The binder covers a surface of a MoaD/ThiS family protein from Aquabacterium sp. that takes in exposed strand residues, the beginning of a short helix, neighbouring loops and the C-terminal tail with its paired glycines. The binder itself is a helical miniprotein of 77 residues.

Target sequence: MKITVRYFAQVRELLGPGEDLHWLADATDVPATVGELRQWLIGRSPQHAQALDASLPLRAACNQLMCSAQEPLPGGAEIAFFPPVTGG

Starting binder: SIYELLNEEARKLYRVIRRNARIPQYRIFREAFERFYRRLRRLVREGAPSSAIYALLYSMARNMLSRREIEELLRRQ

Backbone model:
Amino acid sequence: MKITVRYFAQVRELLGPGEDLHWLADATDVPATVGELRQWLIGRSPQHAQALDASLPLRAACNQLMCSAQEPLPGGAEIAFFPPVTGG
Amino acid sequence: SIYELLNEEARKLYRVIRRNARIPQYRIFREAFERFYRRLRRLVREGAPSSAIYALLYSMARNMLSRREIEELLRRQ
Repeated sequence: MKITVRYFAQVRELLGPGEDLHWLADATDVPATVGELRQWLIGRSPQHAQALDASLPLRAACNQLMCSAQEPLPGGAEIAFFPPVTGG
Repeated sequence: SIYELLNEEARKLYRVIRRNARIPQYRIFREAFERFYRRLRRLVREGAPSSAIYALLYSMARNMLSRREIEELLRRQ
């Protein structure tokens, strides 16, 4: 399974513009939802944990559409994480 | 156009915002862009200080880009 992740604003400041993720067909802890993906990313490094910390009020999008943490994670999806948008 | 009423530093930052609004992933900010343009027009029309106009532009750019990326893109202008 392949997922493209994009980061914006403060998340981008810490983790850069994004990353490509791959799981082999027999992998055992493949995230099934956007929320599980965020938790999986939190476990990758201290920098991921800081940027994506569960207490931060981050928003998510799947294939450019706003989504909840319960959104299913289809193979090939592009997932974005970002704080609430300002400038309004 | 609103662009012609901006000072040079604001024009540079406005161009950074415009170029990055065309990246497909940034379509998720469409509502924010519409609100940003309305507020920018209002500030310019009301004669707001150039610092307030620049702050609005910077806030919009920071929704998408890191501080380092904004500095790099402005330097390339």

Nothing here has been tested at the bench: both the structures and the effects on binding are model predictions.

In the starting complex, the binder's Y26, I28 and F29 lie over the target's F8, F82 and V85. Binder residues R39, S59 and N63 hydrogen-bond to the target's tail, while R62, R67 and E69 form salt bridges with E13 and R12 on its helix. Each design mutates the best design so far and is compared with it.

## Design 1: R39A and M64F

The pair R39A and M64F is predicted to be damaging. In the starting binder, R39 on helix 2 hydrogen-bonds to the backbone of target G88, and M64 on helix 3 grazes target F8, A9 and R12. Alanine cannot make that hydrogen bond, and a rigid phenyl ring may be hard to accommodate at position 64. The variant cannot be placed reliably on the target, so either explanation is conjecture. Both mutations are dropped.

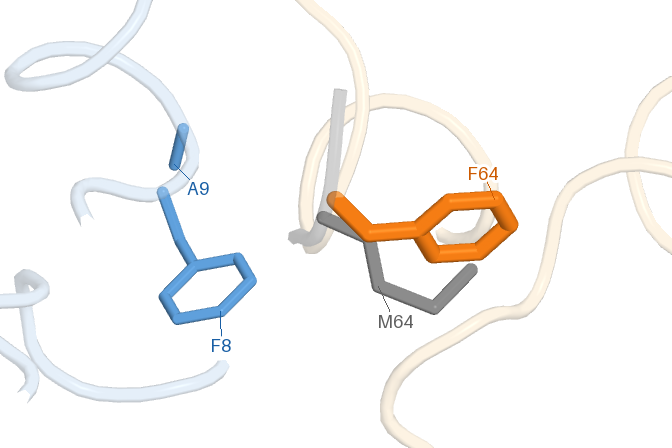
M64F near target F8 and A9, with the old side chain in gray, the new one in orange and target residues in blue. The close-ups each come from a single predicted structure, whose polar contacts are dashed; the text follows the consensus of the predictions, so the two can differ.

## Design 2: R27L and I28S

With R27L and I28S, both on helix 2, the binder is predicted to bind more weakly. R27 only brushes target Q64, but I28 rests against the ring of target F82, a nonpolar contact that a small, polar serine would struggle to replace. This makes I28S the likelier cause, although the mutations are not separated and the new binding geometry is uncertain. The starting binder stands.

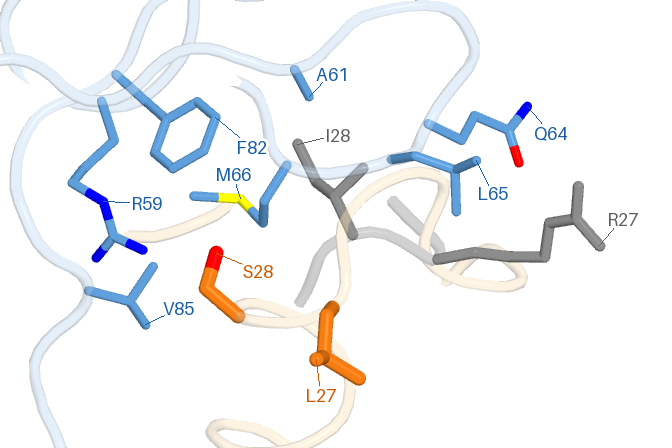
I28S and R27L, overlaid on the earlier design's pose, near target A61, Q64, F82 and V85.

## Design 3: M64V

M64V alone is expected to give a much stronger binder. Where methionine made glancing contact, valine packs against target F8, and its backbone hydrogen-bonds to the backbone of target A9. Since the side chain takes no part in that bond, its role is presumably steric: a compact hydrophobic group may let the end of helix 3 settle closer to the target. This becomes the best design so far.

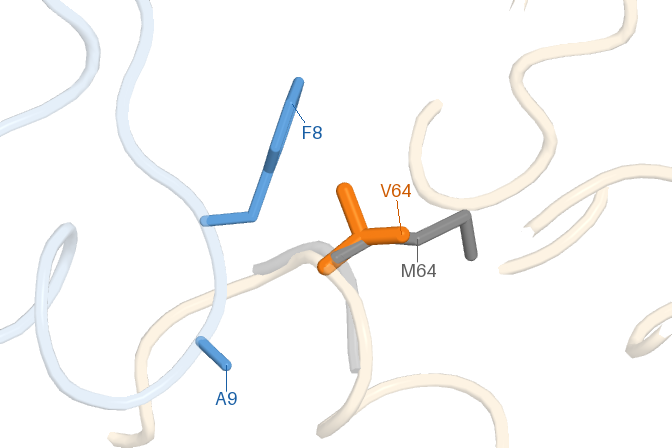
M64V beside target F8 and A9.

## Design 4: N20L, A52E and N63D

Together, N20L, A52E and N63D are predicted to be advantageous. Position 20 on helix 1 and position 52 on helix 3 make no lasting contact with the target before or after. At position 63, also on helix 3, aspartate keeps the packing on target V85, but hydrogen-bonds to the backbone of G87 and G88 where asparagine reached that of T86. A carboxylate is a good acceptor for the exposed backbone NH groups of such a tail.

The binder also shifts. Its I28 takes over packing on target A61 and Q64 from Y26, which also loses a hydrogen bond to target E78, and its R35 reaches the backbone of target T86. N63D is a plausible contributor, but cannot be credited alone. All three mutations are carried forward.

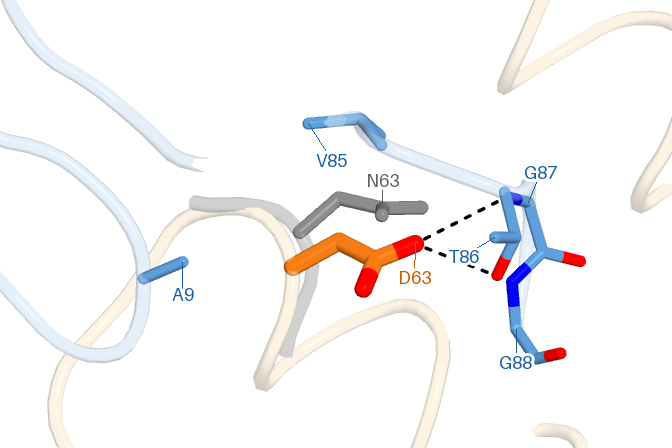
N63D alongside target V85, T86, G87 and G88.

## Design 5: V64I and E69T

Combining V64I with E69T is expected to hurt considerably. Isoleucine packs on target V85 instead of F8, and the backbone hydrogen bond to A9 disappears. On helix 4, threonine gives up the packing and salt bridge that E69 made with target R12, and the binder's R67 loses its salt bridge to target E13. A snug fit at position 64, charge pairing along the target's helix, or both may account for the decline. Neither mutation is kept.

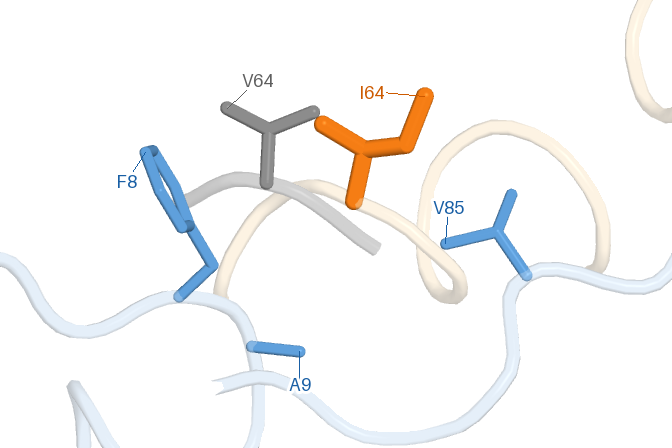
V64I with target F8, A9 and V85.

## Design 6: F36Y and L65F

The binder carrying F36Y and L65F is predicted to bind far more weakly. Locally, both residues gain contact. Y36 on helix 2 extends its packing from target G87 to G88 and makes a backbone hydrogen bond with G87, while F65, in the loop after helix 3, packs on target R12, which leucine hardly reached. Elsewhere, however, binder F29 leaves target F82, and R39 and L56 lose contacts with the tail. The larger side chains may win their contacts by displacing more useful ones. Design 4 remains the best design so far.

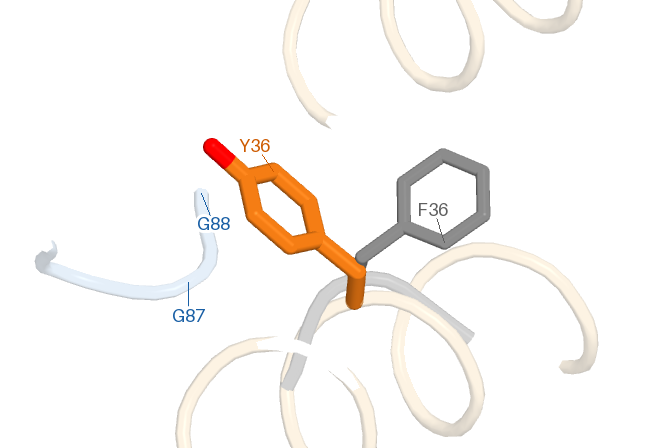
F36Y next to target G87 and G88.

## Design 7: Q25E

Q25E is predicted to be tolerated, with essentially no change in binding. Glutamine and glutamate alike only skim target Q64 from the loop before helix 2, so the added charge probably stays in solvent. The mutation is not adopted.

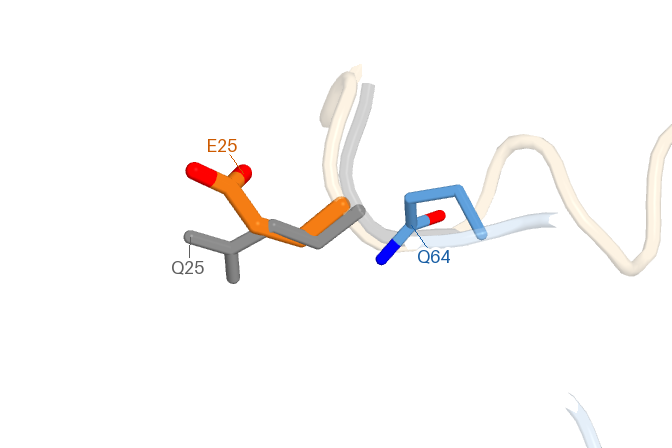
Q25E near target Q64.

## Design 8: R27K

After R27K, the binder is expected to bind about as tightly as before. Lysine packs on target Q64, which arginine merely brushed, and preserves the positive charge. This extra contact at the rim appears to count for little, and arginine is retained.

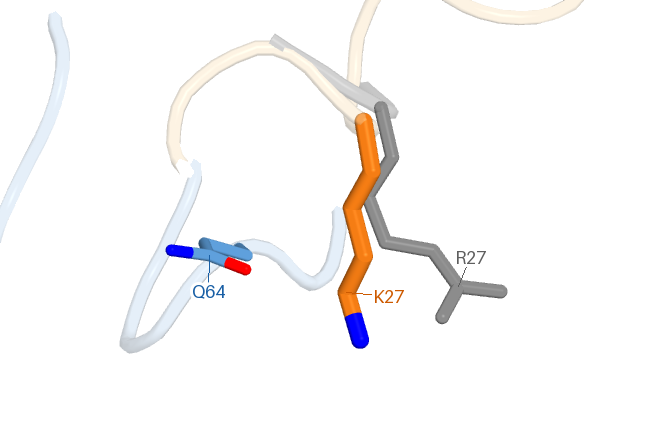
R27K beside target Q64.

## Design 9: M60Q

M60Q, on helix 3, is expected to make a weaker binder. Methionine lies against target G87, whereas glutamine finds no lasting contact. Binder R35, F36 and L56 also lose contacts with the tail, although D63 gains hydrogen bonds to target T86. Glycine leaves its backbone open to close packing, and a nonpolar side chain may cradle it better than an amide of similar length. Methionine stays.

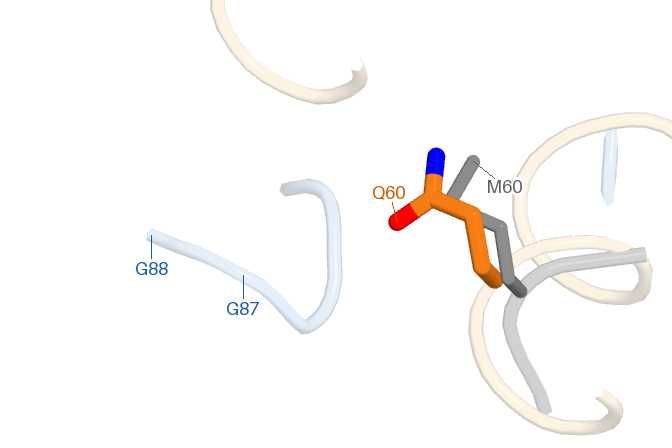
M60Q near target G87 and G88.

## Design 10: F29L, D63N and L65H

F29L, D63N and L65H in combination are predicted to be severely damaging. Binder F29 spans target F8, F82 and V85, a patch that leucine would probably cover less fully. D63N removes the charge facing the tail backbone, and L65H puts a polar ring where leucine grazed target R12. No dependable pose emerges to tell these effects apart, and asparagine was compatible with the predicted complex of Design 3. None of the mutations is kept.

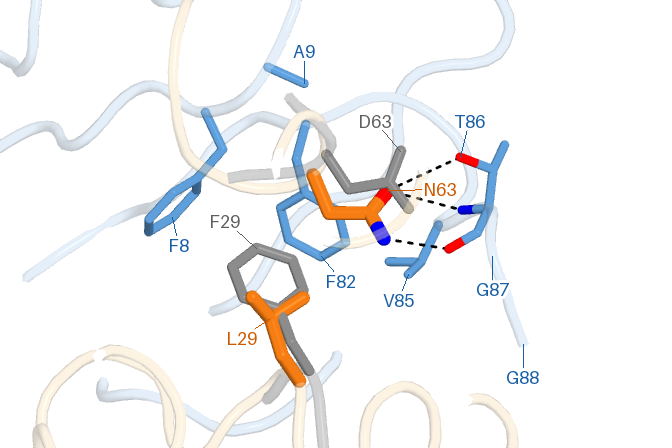
D63N and F29L with target F8, F82, V85 and the tail from T86 to G88.

## Design 11: Y26F and Y37F

Y26F and Y37F, each removing a hydroxyl, are together expected to help. Loop residue 26 packs on target F8 with either ring, and position 37 on helix 2 has no persistent target contact in either form. Around them, binder S59 and D63 gain hydrogen bonds to target T86 and R27 packs on Q64, while R35, F36 and M60 lose contacts with T86 or G87. Phenylalanine may suit the nonpolar surface of F8, but the contacts do not clearly explain the gain. Both mutations enter the best design so far.

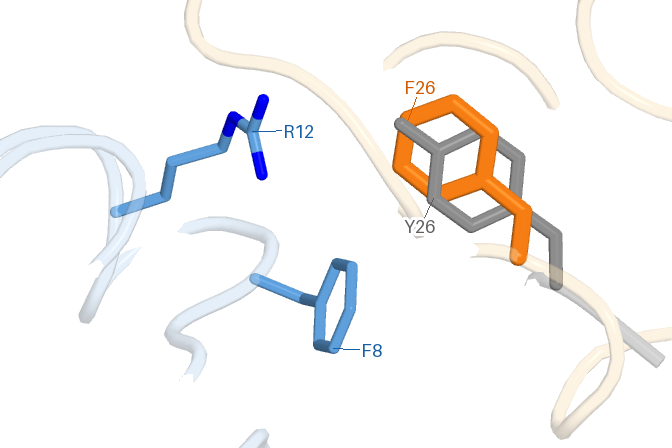
Y26F near target F8 and R12.

## Design 12: M60E, D63A and S66G

The triple mutant M60E, D63A and S66G is predicted to bind more weakly. M60, which now packs on target G88, gives way to a glutamate with no stable contact, echoing the glutamine of Design 9. Alanine loses the hydrogen bonds of D63 to target T86, G87 and G88, and loop residue G66 only grazes target E13, where serine packed. Binder R62 also loses its salt bridge to E13. New contacts from binder L65 and R68 to the target's helix apparently fail to compensate, and the mutations are discarded.

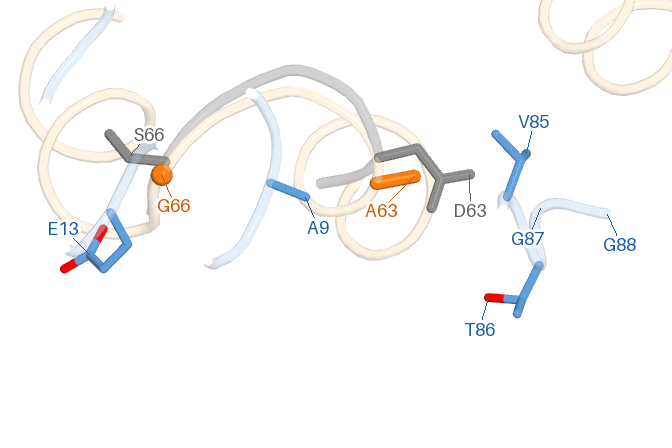
D63A and S66G with target A9, E13 and the tail from V85 to G88.

## Design 13: D63V

On its own, D63V is predicted to be highly damaging. Valine still packs on target V85 but cannot accept hydrogen bonds from the tail, and binder S59 loses its bond to T86 as well. The backbone hydrogen bond to target A9 passes from binder V64 to V63, hinting that the helix has slipped. Lost polar bonding and an awkward branched shape may both contribute. Aspartate is retained.

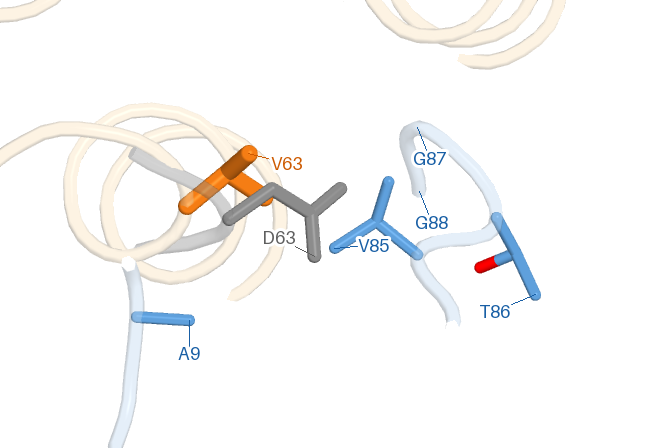
D63V near target A9, V85, T86, G87 and G88.

## Design 14: R39K and D63E

R39K and D63E preserve both charges, yet are expected to yield a much weaker binder. Lysine scarcely reaches target G88, whereas arginine hydrogen-bonded to the backbone of G87 and G88. Glutamate keeps the bonds to the tail backbone but loses the packing and additional hydrogen bond on target T86, and binder S59 lets go of T86 too. Side-chain geometry thus seems to matter beyond charge, at one position or both. Design 11 remains the best design so far.

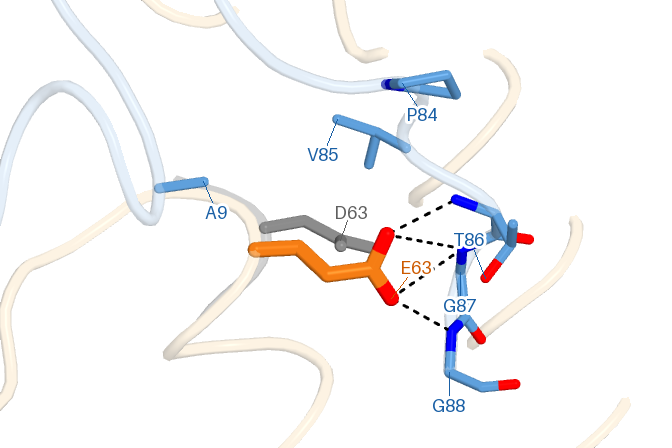
D63E beside target residues P84 to G88.

## Design 15: A32G, R35V and L56F

A large loss of binding is predicted for A32G, R35V and L56F, making this a damaging set. Glycine removes the methyl group that packed on target V85. V35 only skims the tail, much as arginine did, and F56 on helix 3 loses leucine's faint contact with target G87. These changes seem small for the outcome; glycine and valine, both poorer helix formers than the residues they replace, may also unsettle helix 2. The set is dropped.

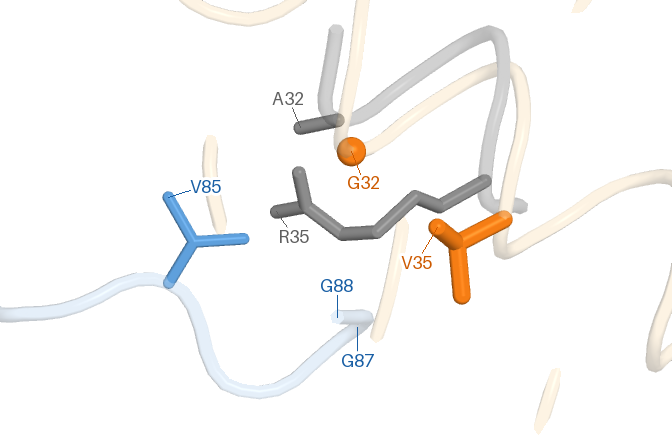
A32G and R35V near target V85, G87 and G88.

## Design 16: I17V

I17V is predicted to be advantageous. Neither side chain makes steady contact with the target from helix 1. Binder M60 regains its packing on target G87, while A32 loses contact with V85. A smaller side chain might adjust how the binder's helices sit together, but the contacts leave the gain unexplained. The mutation is kept.

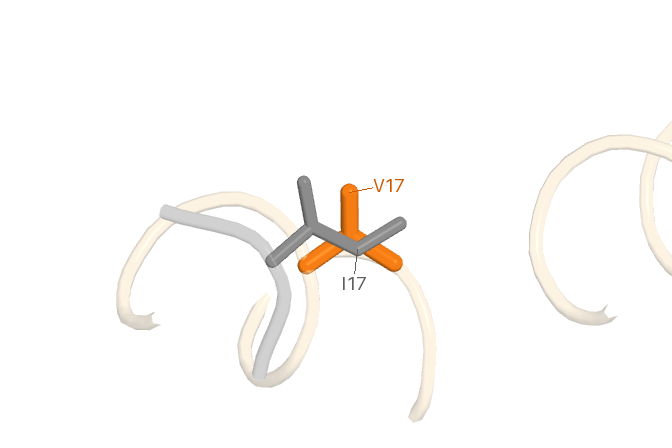
I17V, with no target residue close enough to be drawn.

## What the target wants from a binder

Design 16 is the best overall. It carries I17V, N20L, Y26F, Y37F, A52E, N63D and M64V, has a confidently modelled interface, and is predicted to bind far more tightly than the starting binder.

Final binder: SIYELLNEEARKLYRVVRRLARIPQFRIFREAFERFFRRLRRLVREGAPSSEIYALLYSMARDVLSRREIEELLRRQ

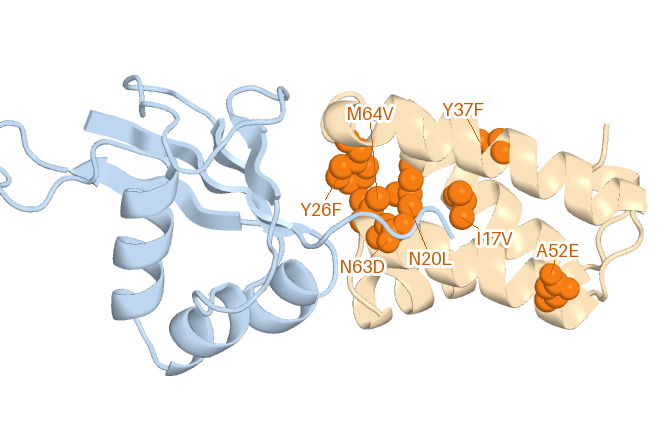
The final complex, with the target in pale blue, the binder in pale orange and side chains that differ from the start as orange spheres.

The predictions favor hydrophobic cover for the target's F8, F82 and V85, supplied by aromatic rings at binder positions 26 and 29 and isoleucine at 28. At position 64 they favor a compact valine, which packs on target F8 while its backbone bonds to A9.

For the target's tail, they favor a short carboxylate at binder position 63, supported by the hydroxyl of S59, with nonpolar F36 and M60 against the glycines. Along the target's helix, the preferred design pairs charges: binder R62 and R67 with E13, and binder E69 with R12.

The clearest things to avoid are valine at position 63 and a polar replacement for M60. Larger residues at 36, 64 and 65, smaller ones at 28, 29 and 32, and substitutions at 39 and 69 are also disfavored, though only as parts of combined mutations. Conservative changes at rim positions 25 and 27 are predicted to be tolerated, and positions away from the target, such as 17, can still influence predicted binding.